# Nanobody design against a helix-turn-helix DNA binding domain protein

The target is a helix-turn-helix DNA binding domain protein, or possibly one domain of it. The nanobody's site spans several helices and their neighbouring loops.

Target sequence: MTTITARPLHVIADEIKRDWAKPYYGAVPYLDAMAALGDIDERYGCDSAESIVLHFLANSGTWRGAVARRIKKELTEILG

Starting nanobody: EVQLVESGGGVVQPGGSLRLSCAASGFDVRFSGLYWYRQAAGIERELIASITYRGKTSYVDSVKGRFTISRDNSENTMYLQMNSLRAEDTGLYYCAKEGPPPSFRPSDPEGALYWGQGTLVTVSS

Here is the predicted structure of the unmutated complex.
């Protein structure tokens, strides 16, 4: 176990927005929702943060590069 | 644009096997719930198999032990392996993908599925 916890989802979302300048339109609602979330156990309305992250990842196929690979791995690890 | 295209249907004798494919585009199958449904003539479409993003599978009793759902993330494709086919397995087989979550469909609170066009399976002697 490390002393470093997972980054908050809104921090991750800000980095995504900086790297993915023109996000695929299908990912945008989930990216915006992540910007309102902290940890994976939170809820966004009647949906879990887990569901939001999954839908973002499902729509992120055109987001490529070293930052994209790192963050997709980070999000996948957060999902467990 | 989400698209699902089924293939692999055909005519087979009882006891035979078929493998159905569902080629997906517009989303990543790795992170989506995926389903197989079938529809016999005069009957409502029936869920028969599902796979979660974690890879956990579920089946209705009538196909357990005979059908296997799987996916190939590198090909972005889902499969249904059907063994020991029976006459009652005849029907139109659809693949489906989970729809947007409820918070993202306020005018339609039911989760709508995305559907393929179907592939026909006929089991006949």
């Amino acid at each position: 176990m490390t002393t470093i916890t997972a980054r908050p989802l809104h921090v991750i979302a800000d980095e995504i927005k900086r790297d993915w300048a023109k996000p695929y339109y299908g990912a945008v609602p989930y990216l915006d929702a992540m910007a309102a979330l902290g940890d994976i156990d939170e809820r966004y309305g009647c949906d879990s943060a887990e569901s939001i992250v999954l839908h973002f990842l499902a729509n992120s196929g055109t987001w490529r590069g070293a930052v994209a690979r790192r963050i997709k791995k980070e999000l996948t690890e957060i999902l467990g | 644009e989400v698209q699902l295209v089924e293939s692999g249907g055909g005519v087979v004798q009882p006891g035979g096997s078929l493998r159905l494919s569902c080629a997906a585009s517009g989303f990543d199958v790795r992170f989506s719930g995926l389903y197989w449904y079938r529809q016999a003539a005069g009957i409502e479409r029936e869920l028969i198999a599902s796979i979660t993003y974690r890879g956990k599978t579920s089946y209705v009793d009538s196909v357990k032990g005979r059908f296997t759902i799987s996916r190939d993330n590198s090909e972005n494709t889902m499969y249904l392996q059907m063994n020991s086919l029976r006459a009652e397995d005849t029907g139109l087989y659809y693949c489906a993908k989970e729809g947007p979550p409820p918070s993202f469909r306020p005018s339609d609170p039911e989760g709508a599925l995305y559907w393929g066009q179907g592939t026909l399976v006929t089991v006949s002697s």

Numbering is sequential along each chain and follows no antibody scheme. Every structure, gain, loss and neutral effect described here is a computational estimate, not a measurement.

In the starting model, the nanobody's three binding loops divide the site. CDR1 lies against the helix carrying target Leu54, Leu57 and Ala58. CDR2 reaches target Glu50 and the end of the chain, Leu79 and Gly80. CDR3 meets the target loop from Tyr44 to Asp47 and the helical surface around Tyr30.

Each variant is made from, and compared with, the current lead: the best design so far, initially the starting nanobody. Replacements are always in the nanobody.

1. Problem: What happens on changing Phe27 to Val in CDR1 and Pro101 to Tyr in CDR3? Solution: Predicted binding is greatly reduced. Phe27 only grazes target Ala58, whereas Pro101 rests against target Tyr30, Asp47 and His55. The variant cannot be placed reliably on the target, so its contacts are unknown. Tyrosine may crowd a space suited to proline's compact ring, but the two replacements cannot be judged separately.

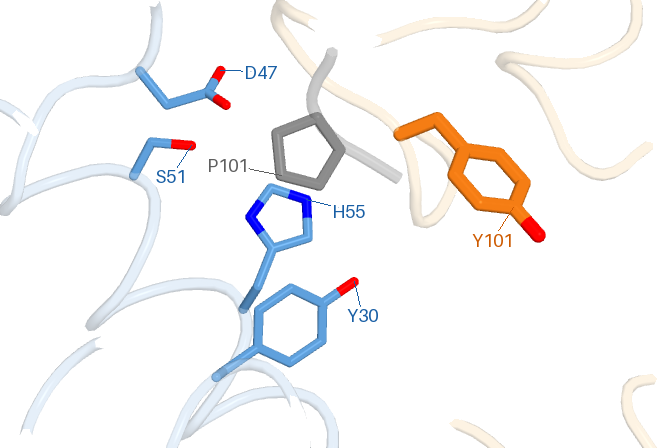
Pro101 to Tyr is overlaid on the earlier pose near target Tyr30, Asp47 and His55, with the old side chain gray, the new one orange and target residues blue. These views use one predicted model apiece and draw its polar contacts as dashes; some don't hold up in repeat predictions, and the text doesn't count them.

2. Problem: How does the design respond to Asp28 to Arg in CDR1 with Ser103 to Asp in CDR3? Solution: The pair is predicted to be severely damaging. Asp28 touches target Ala58, and their backbones share a hydrogen bond. Ser103 hydrogen-bonds to target Asp47 and the backbone of Tyr44. No dependable model of the new complex emerges, though a negative charge beside Asp47 is a plausible source of repulsion.

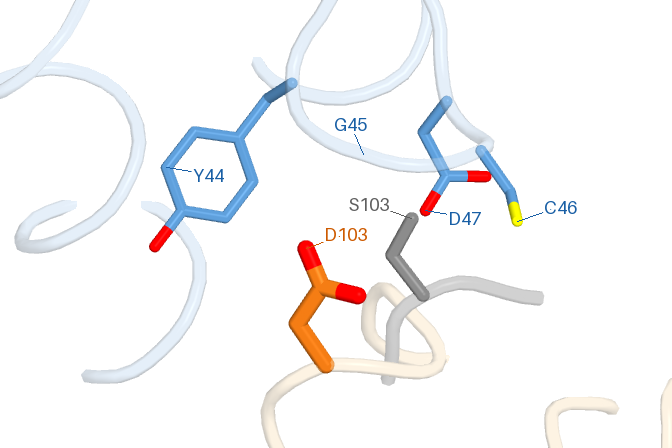
Ser103 to Asp is shown beside the target loop from Tyr44 to Asp47.

3. Problem: What does Phe104 to His in CDR3 do on its own? Solution: It sharply reduces predicted binding. Phe104 sits among target Pro29, Tyr30, Ala33, Tyr44 and Ile52, a largely hydrophobic pocket. The variant's placement is uncertain, but histidine's smaller, more polar ring probably fills this pocket poorly and costs more to remove from water.

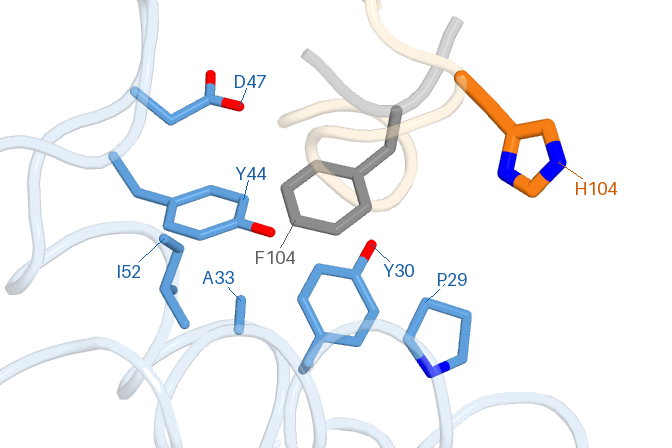
Phe104 to His is shown among target Pro29, Tyr30, Ala33, Tyr44 and Ile52.

4. Problem: What follows from Asp28 to Ala together with Gly99 to Glu in CDR3? Solution: Predicted binding is reduced. In the current lead, Asp28 contacts target Ala58 and Gly99 just brushes target His55; the variant's contacts are unresolved. Alanine could in principle keep the backbone hydrogen bond to Ala58, so the cost may come from losing the aspartate side chain or from fitting glutamate where glycine takes almost no room.

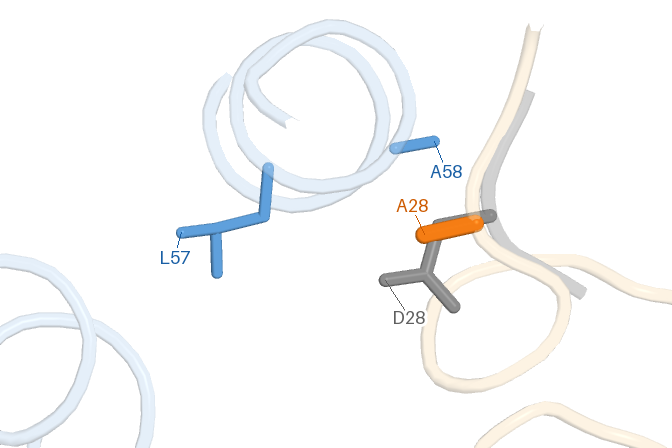
Asp28 to Ala is shown with target Leu57 and Ala58.

5. Problem: How do Ser32 to Trp in CDR1 and Tyr53 to Arg in CDR2 fare? Solution: Together they are predicted to be highly damaging. Ser32 scarcely reaches target Ala58, while Tyr53 hydrogen-bonds to target Glu50 and leans on Leu54. The variant has no trustworthy pose. Tryptophan may be too bulky, or arginine may be a poor substitute for an aromatic ring against leucine.

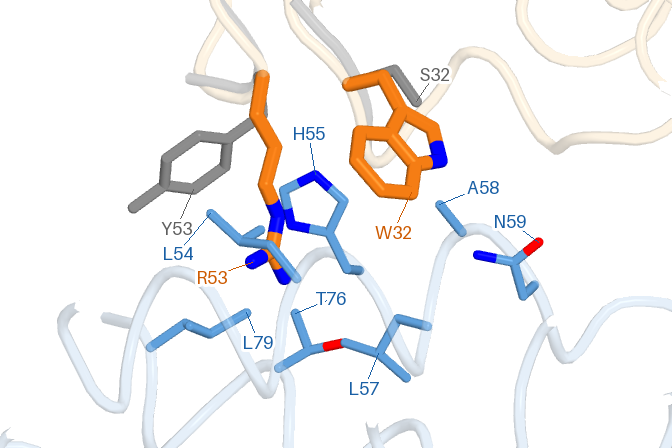
Tyr53 to Arg and Ser32 to Trp are overlaid on the earlier pose near target Leu54, His55, Ala58 and Leu79.

6. Problem: What is the effect of Ser103 to Glu with Phe104 to Trp? Solution: Predicted binding is again greatly reduced. The original pair supplies hydrogen bonds to target Tyr44 and Asp47 and fills the adjoining pocket. Where the new side chains sit is unclear. Glutamate, like aspartate in variant 2, could repel Asp47, and tryptophan could overfill the pocket.

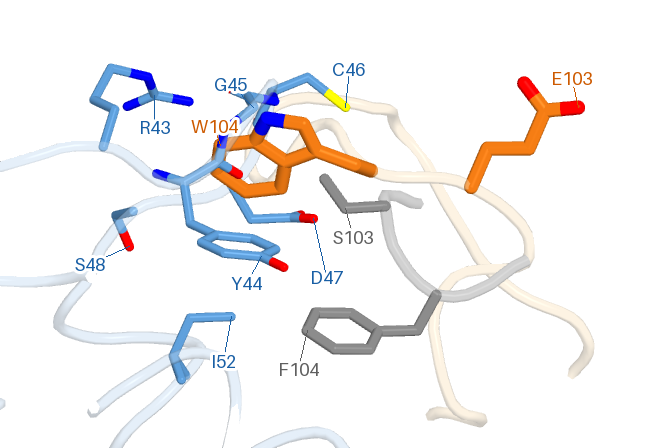
Phe104 to Trp and Ser103 to Glu are overlaid on the earlier pose near target Tyr44, Asp47 and Ile52.

7. Problem: What does Pro102 to Arg in CDR3 do? Solution: Predicted binding is improved, and this variant becomes the current lead. Arg102 keeps proline's contact with target Cys46 and adds a hydrogen bond from its own backbone to target Asp47. Proline has no backbone NH to donate, so gaining one may explain the benefit. No salt bridge is seen for the new side chain.

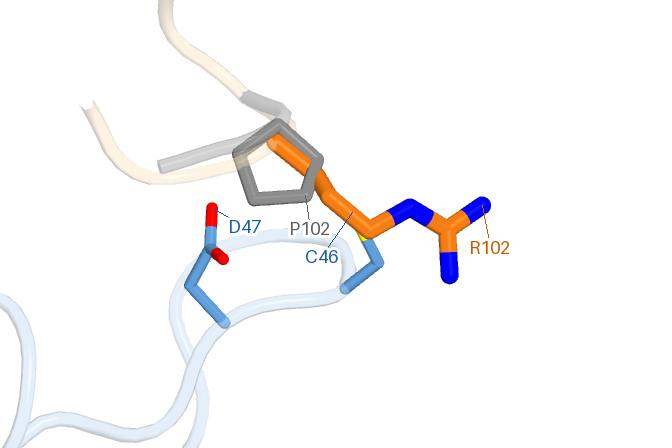
Pro102 to Arg is shown with target Cys46 and Asp47.

8. Problem: What comes of Gly26 to Pro and Ser32 to Tyr, both in CDR1? Solution: The combination is predicted to be very damaging. Gly26 makes only glancing contact with target Tyr24 and Asn59, as does Ser32 with Ala58. Little direct contact is at stake, yet the variant cannot be positioned with confidence. Proline may distort the loop, or tyrosine may crowd the target helix.

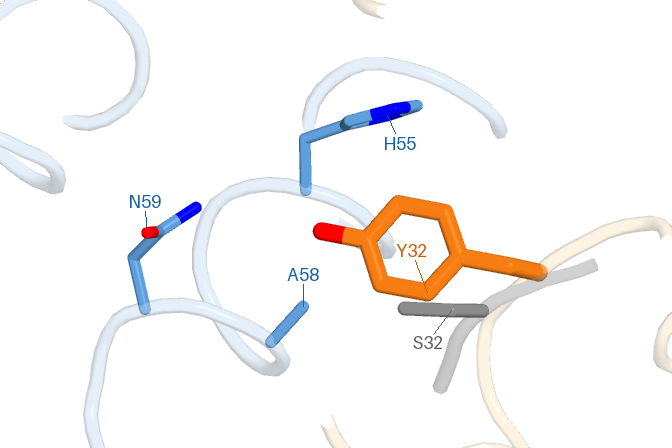
Ser32 to Tyr is shown with target His55, Ala58 and Asn59.

9. Problem: How does Phe31 to Val in CDR1 affect the design? Solution: This single replacement strongly reduces predicted binding. Phe31 covers target Leu54, Leu57 and Ala58, a hydrophobic patch on one helix face. The new contacts cannot be established, but valine, although hydrophobic, is probably too short to span the patch.

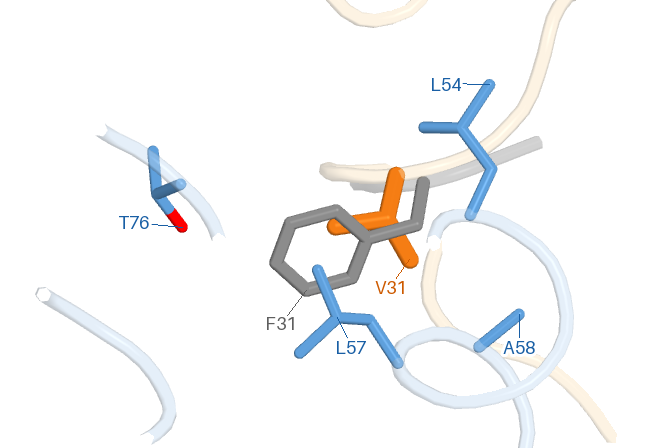
Phe31 to Val is shown with target Leu54, Leu57, Ala58 and Thr76.

10. Problem: What happens with Arg54 to Lys in CDR2 and Gly99 to Lys? Solution: Predicted binding is much reduced. Arg54 forms a salt bridge with target Glu50 and hydrogen-bonds to the backbones of Leu79 and Gly80; lysine hardly meets any of them. The current lead's backbone hydrogen bond from Gly99 to target His55 also disappears. Either loss could matter, and positive charge alone seems unable to reproduce the contacts of arginine's broad guanidinium group.

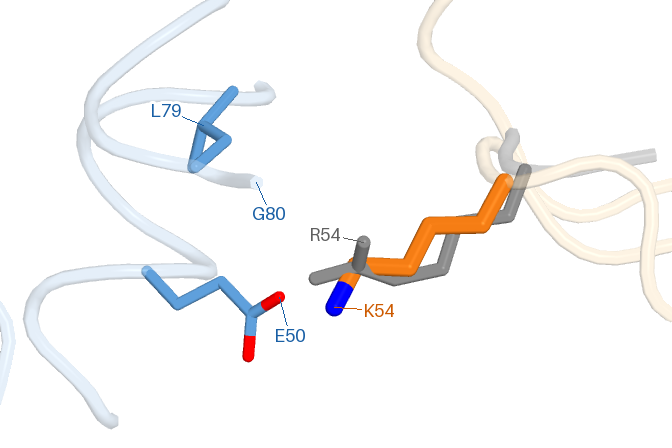
Arg54 to Lys is shown with target Glu50, Leu79 and Gly80.

11. Problem: How do Phe27 to Gln and Phe31 to Tyr fare? Solution: The pair is predicted to be advantageous, and both enter the current lead. Where Phe27 only skims target Ala58, Gln27 lies against Ala58 and Asn59 and hydrogen-bonds to the latter. Tyr31 keeps an aromatic ring on target Leu54, Leu57 and Ala58, and nanobody Glu98 gains contact with target His55. Glutamine's amide plausibly suits its polar partner, although neither replacement is tested alone.

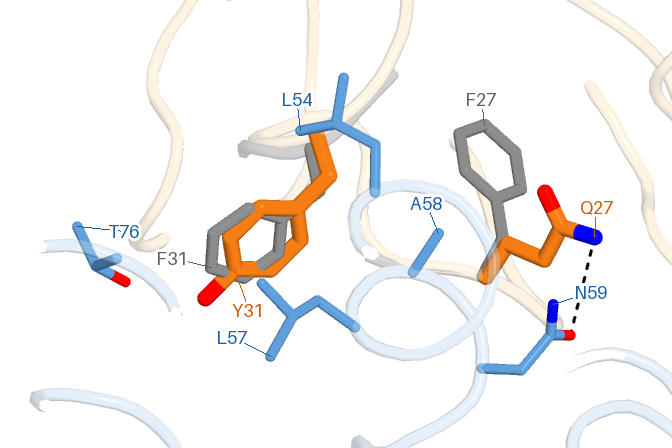
Phe31 to Tyr and Phe27 to Gln are shown with target Leu54, Leu57, Ala58 and Asn59.

12. Problem: What is the effect of Phe104 to Leu with Ser107 to Pro in CDR3? Solution: Predicted binding is greatly reduced. Leu104 still meets target Tyr30 and Tyr44 but loses Pro29, Ala33 and Ile52. A new hydrogen bond from nanobody Ser103 to the backbone of target Cys46 does not compensate. An underfilled pocket is a likely cause. Position 107 makes no lasting target contact in either form, though proline could alter the loop.

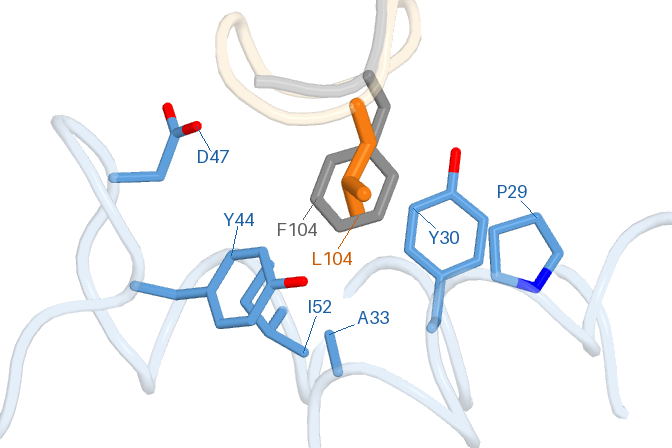
Phe104 to Leu is shown among target Pro29, Tyr30, Ala33, Tyr44 and Ile52.

13. Problem: What follows from Ser32 to Leu with Ser58 to Asn in CDR2? Solution: Predicted binding is greatly improved, and both replacements join the current lead. Leu32 settles against target His55 and Ala58, where serine offers only a faint touch on Ala58. Nanobody Gln27 loses its packing against target Ala58 and Asn59 but keeps its hydrogen bond. Nanobody position 58 has no persistent target contact before or after, so leucine's added hydrophobic surface is the likelier, though unproven, cause.

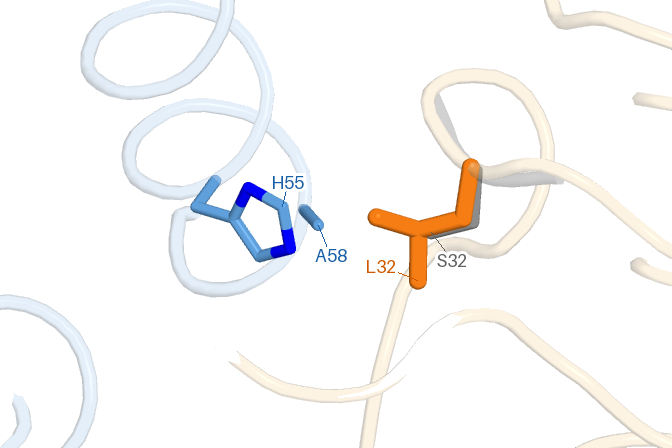
Ser32 to Leu is shown with target His55 and Ala58.

14. Problem: How does the design respond to Asp28 to Asn with Leu32 to Phe? Solution: These replacements are predicted to be severely damaging. Phe32 still contacts target His55 and Ala58, but Asn28 loses both the packing and the backbone hydrogen bond with Ala58. Nanobody Gln27, Glu98 and Phe104 also lose their links to target Asn59, His55 and Ala33, respectively. The larger ring may push its neighbours away, or aspartate may be needed to shape CDR1.

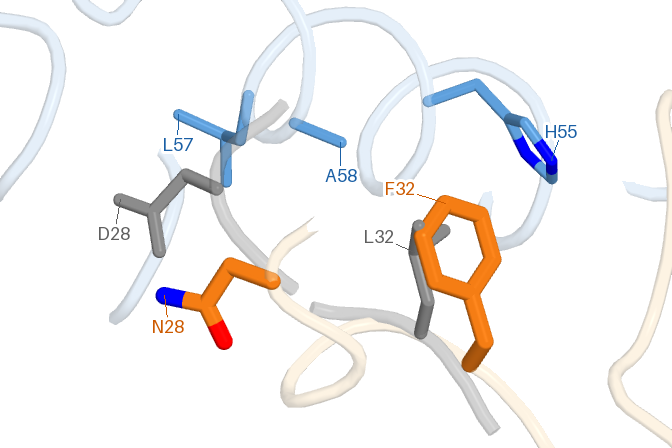
Leu32 to Phe and Asp28 to Asn are shown with target His55, Leu57 and Ala58.

15. Problem: What does Leu32 to Ala do alone? Solution: It reduces predicted binding by a wide margin. Alanine holds neither of leucine's contacts with target His55 and Ala58, and nanobody Gln27 trades its hydrogen bond to target Asn59 for simple packing. This isolates the value of Leu32 and suggests that a methyl group cannot bridge the gap to the helix.

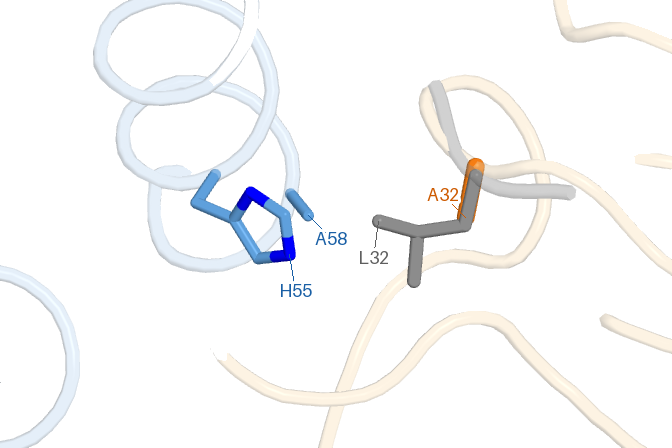
Leu32 to Ala is shown with target His55 and Ala58.

16. Problem: What about Leu32 to Ile? Solution: Predicted binding is reduced, though less than with alanine. Ile32 retains target His55 but loses Ala58, which nanobody Gln27 now touches. The two side chains are isomers, so shape seems to matter: isoleucine branches closer to the backbone and presents its bulk differently.

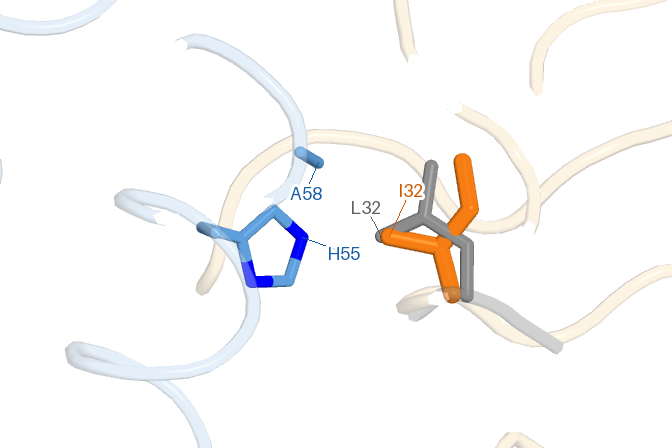
Leu32 to Ile is shown with target His55 and Ala58.

17. Problem: What comes of Arg54 to Leu with Arg102 to Leu? Solution: The pair is predicted to be highly damaging, and the nanobody shifts on the target. Leu54 merely brushes target Gly80, giving up the salt bridge to Glu50 and both hydrogen bonds to the chain end. Leu102 keeps the backbone bond to target Asp47 but moves from Cys46 to Pro29, Tyr30 and Tyr44. Nanobody Tyr53 gains hydrogen bonds to target Glu50 and Leu79, while nanobody Gln27 and Gly99 lose theirs. The lost polar contacts probably outweigh the gains, though either replacement could drive the shift.

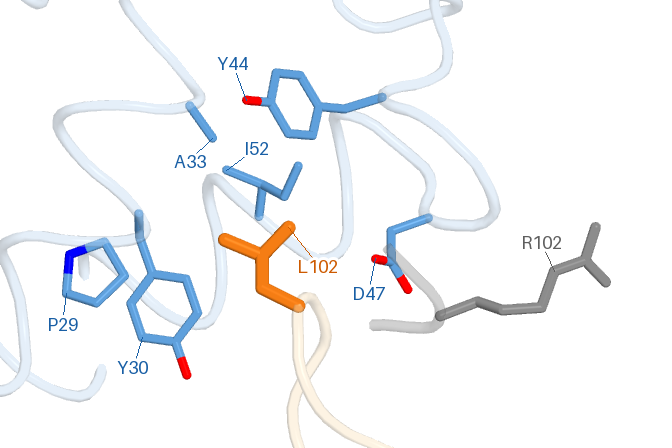
Arg102 to Leu is shown near target Pro29, Tyr30, Tyr44 and Asp47, with the old nanobody overlaid on the new pose.

The best design overall is variant 13, whose predicted binding is greatly improved over the start and whose interface is modelled with confidence. It carries Phe27 to Gln, Phe31 to Tyr, Ser32 to Leu, Ser58 to Asn and Pro102 to Arg.

Final nanobody: EVQLVESGGGVVQPGGSLRLSCAASGQDVRYLGLYWYRQAAGIERELIASITYRGKTNYVDSVKGRFTISRDNSENTMYLQMNSLRAEDTGLYYCAKEGPPRSFRPSDPEGALYWGQGTLVTVSS

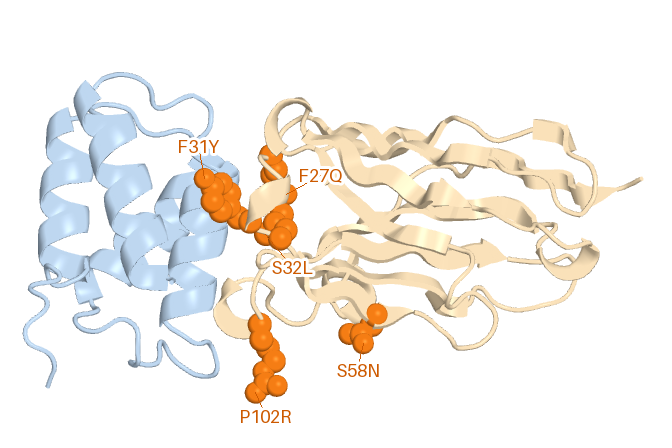
The whole final complex is shown with the target pale blue, the nanobody pale orange and the side chains that differ from the start as orange spheres.

What does this target want from a binder? In CDR1, the predictions favor an aromatic ring at position 31 over target Leu54, Leu57 and Ala58, and leucine at 32 against target His55 and Ala58. They also support Gln27 and Asp28 for their hydrogen bonds, and Arg54 in CDR2 for linking target Glu50 to the chain end, although these three are tested only in pairs. In CDR3, they favor phenylalanine at 104 in the hydrophobic pocket and arginine at 102, whose backbone can bond to target Asp47. Paired variants also argue for keeping the compact Gly99, Pro101 and Ser103.

The clearest things to avoid are valine at 31, alanine or isoleucine at 32, and histidine at 104. With less certainty, the predictions also disfavor aromatic rings at 32, acidic side chains at 103 beside target Asp47, and anything larger or smaller than phenylalanine at 104.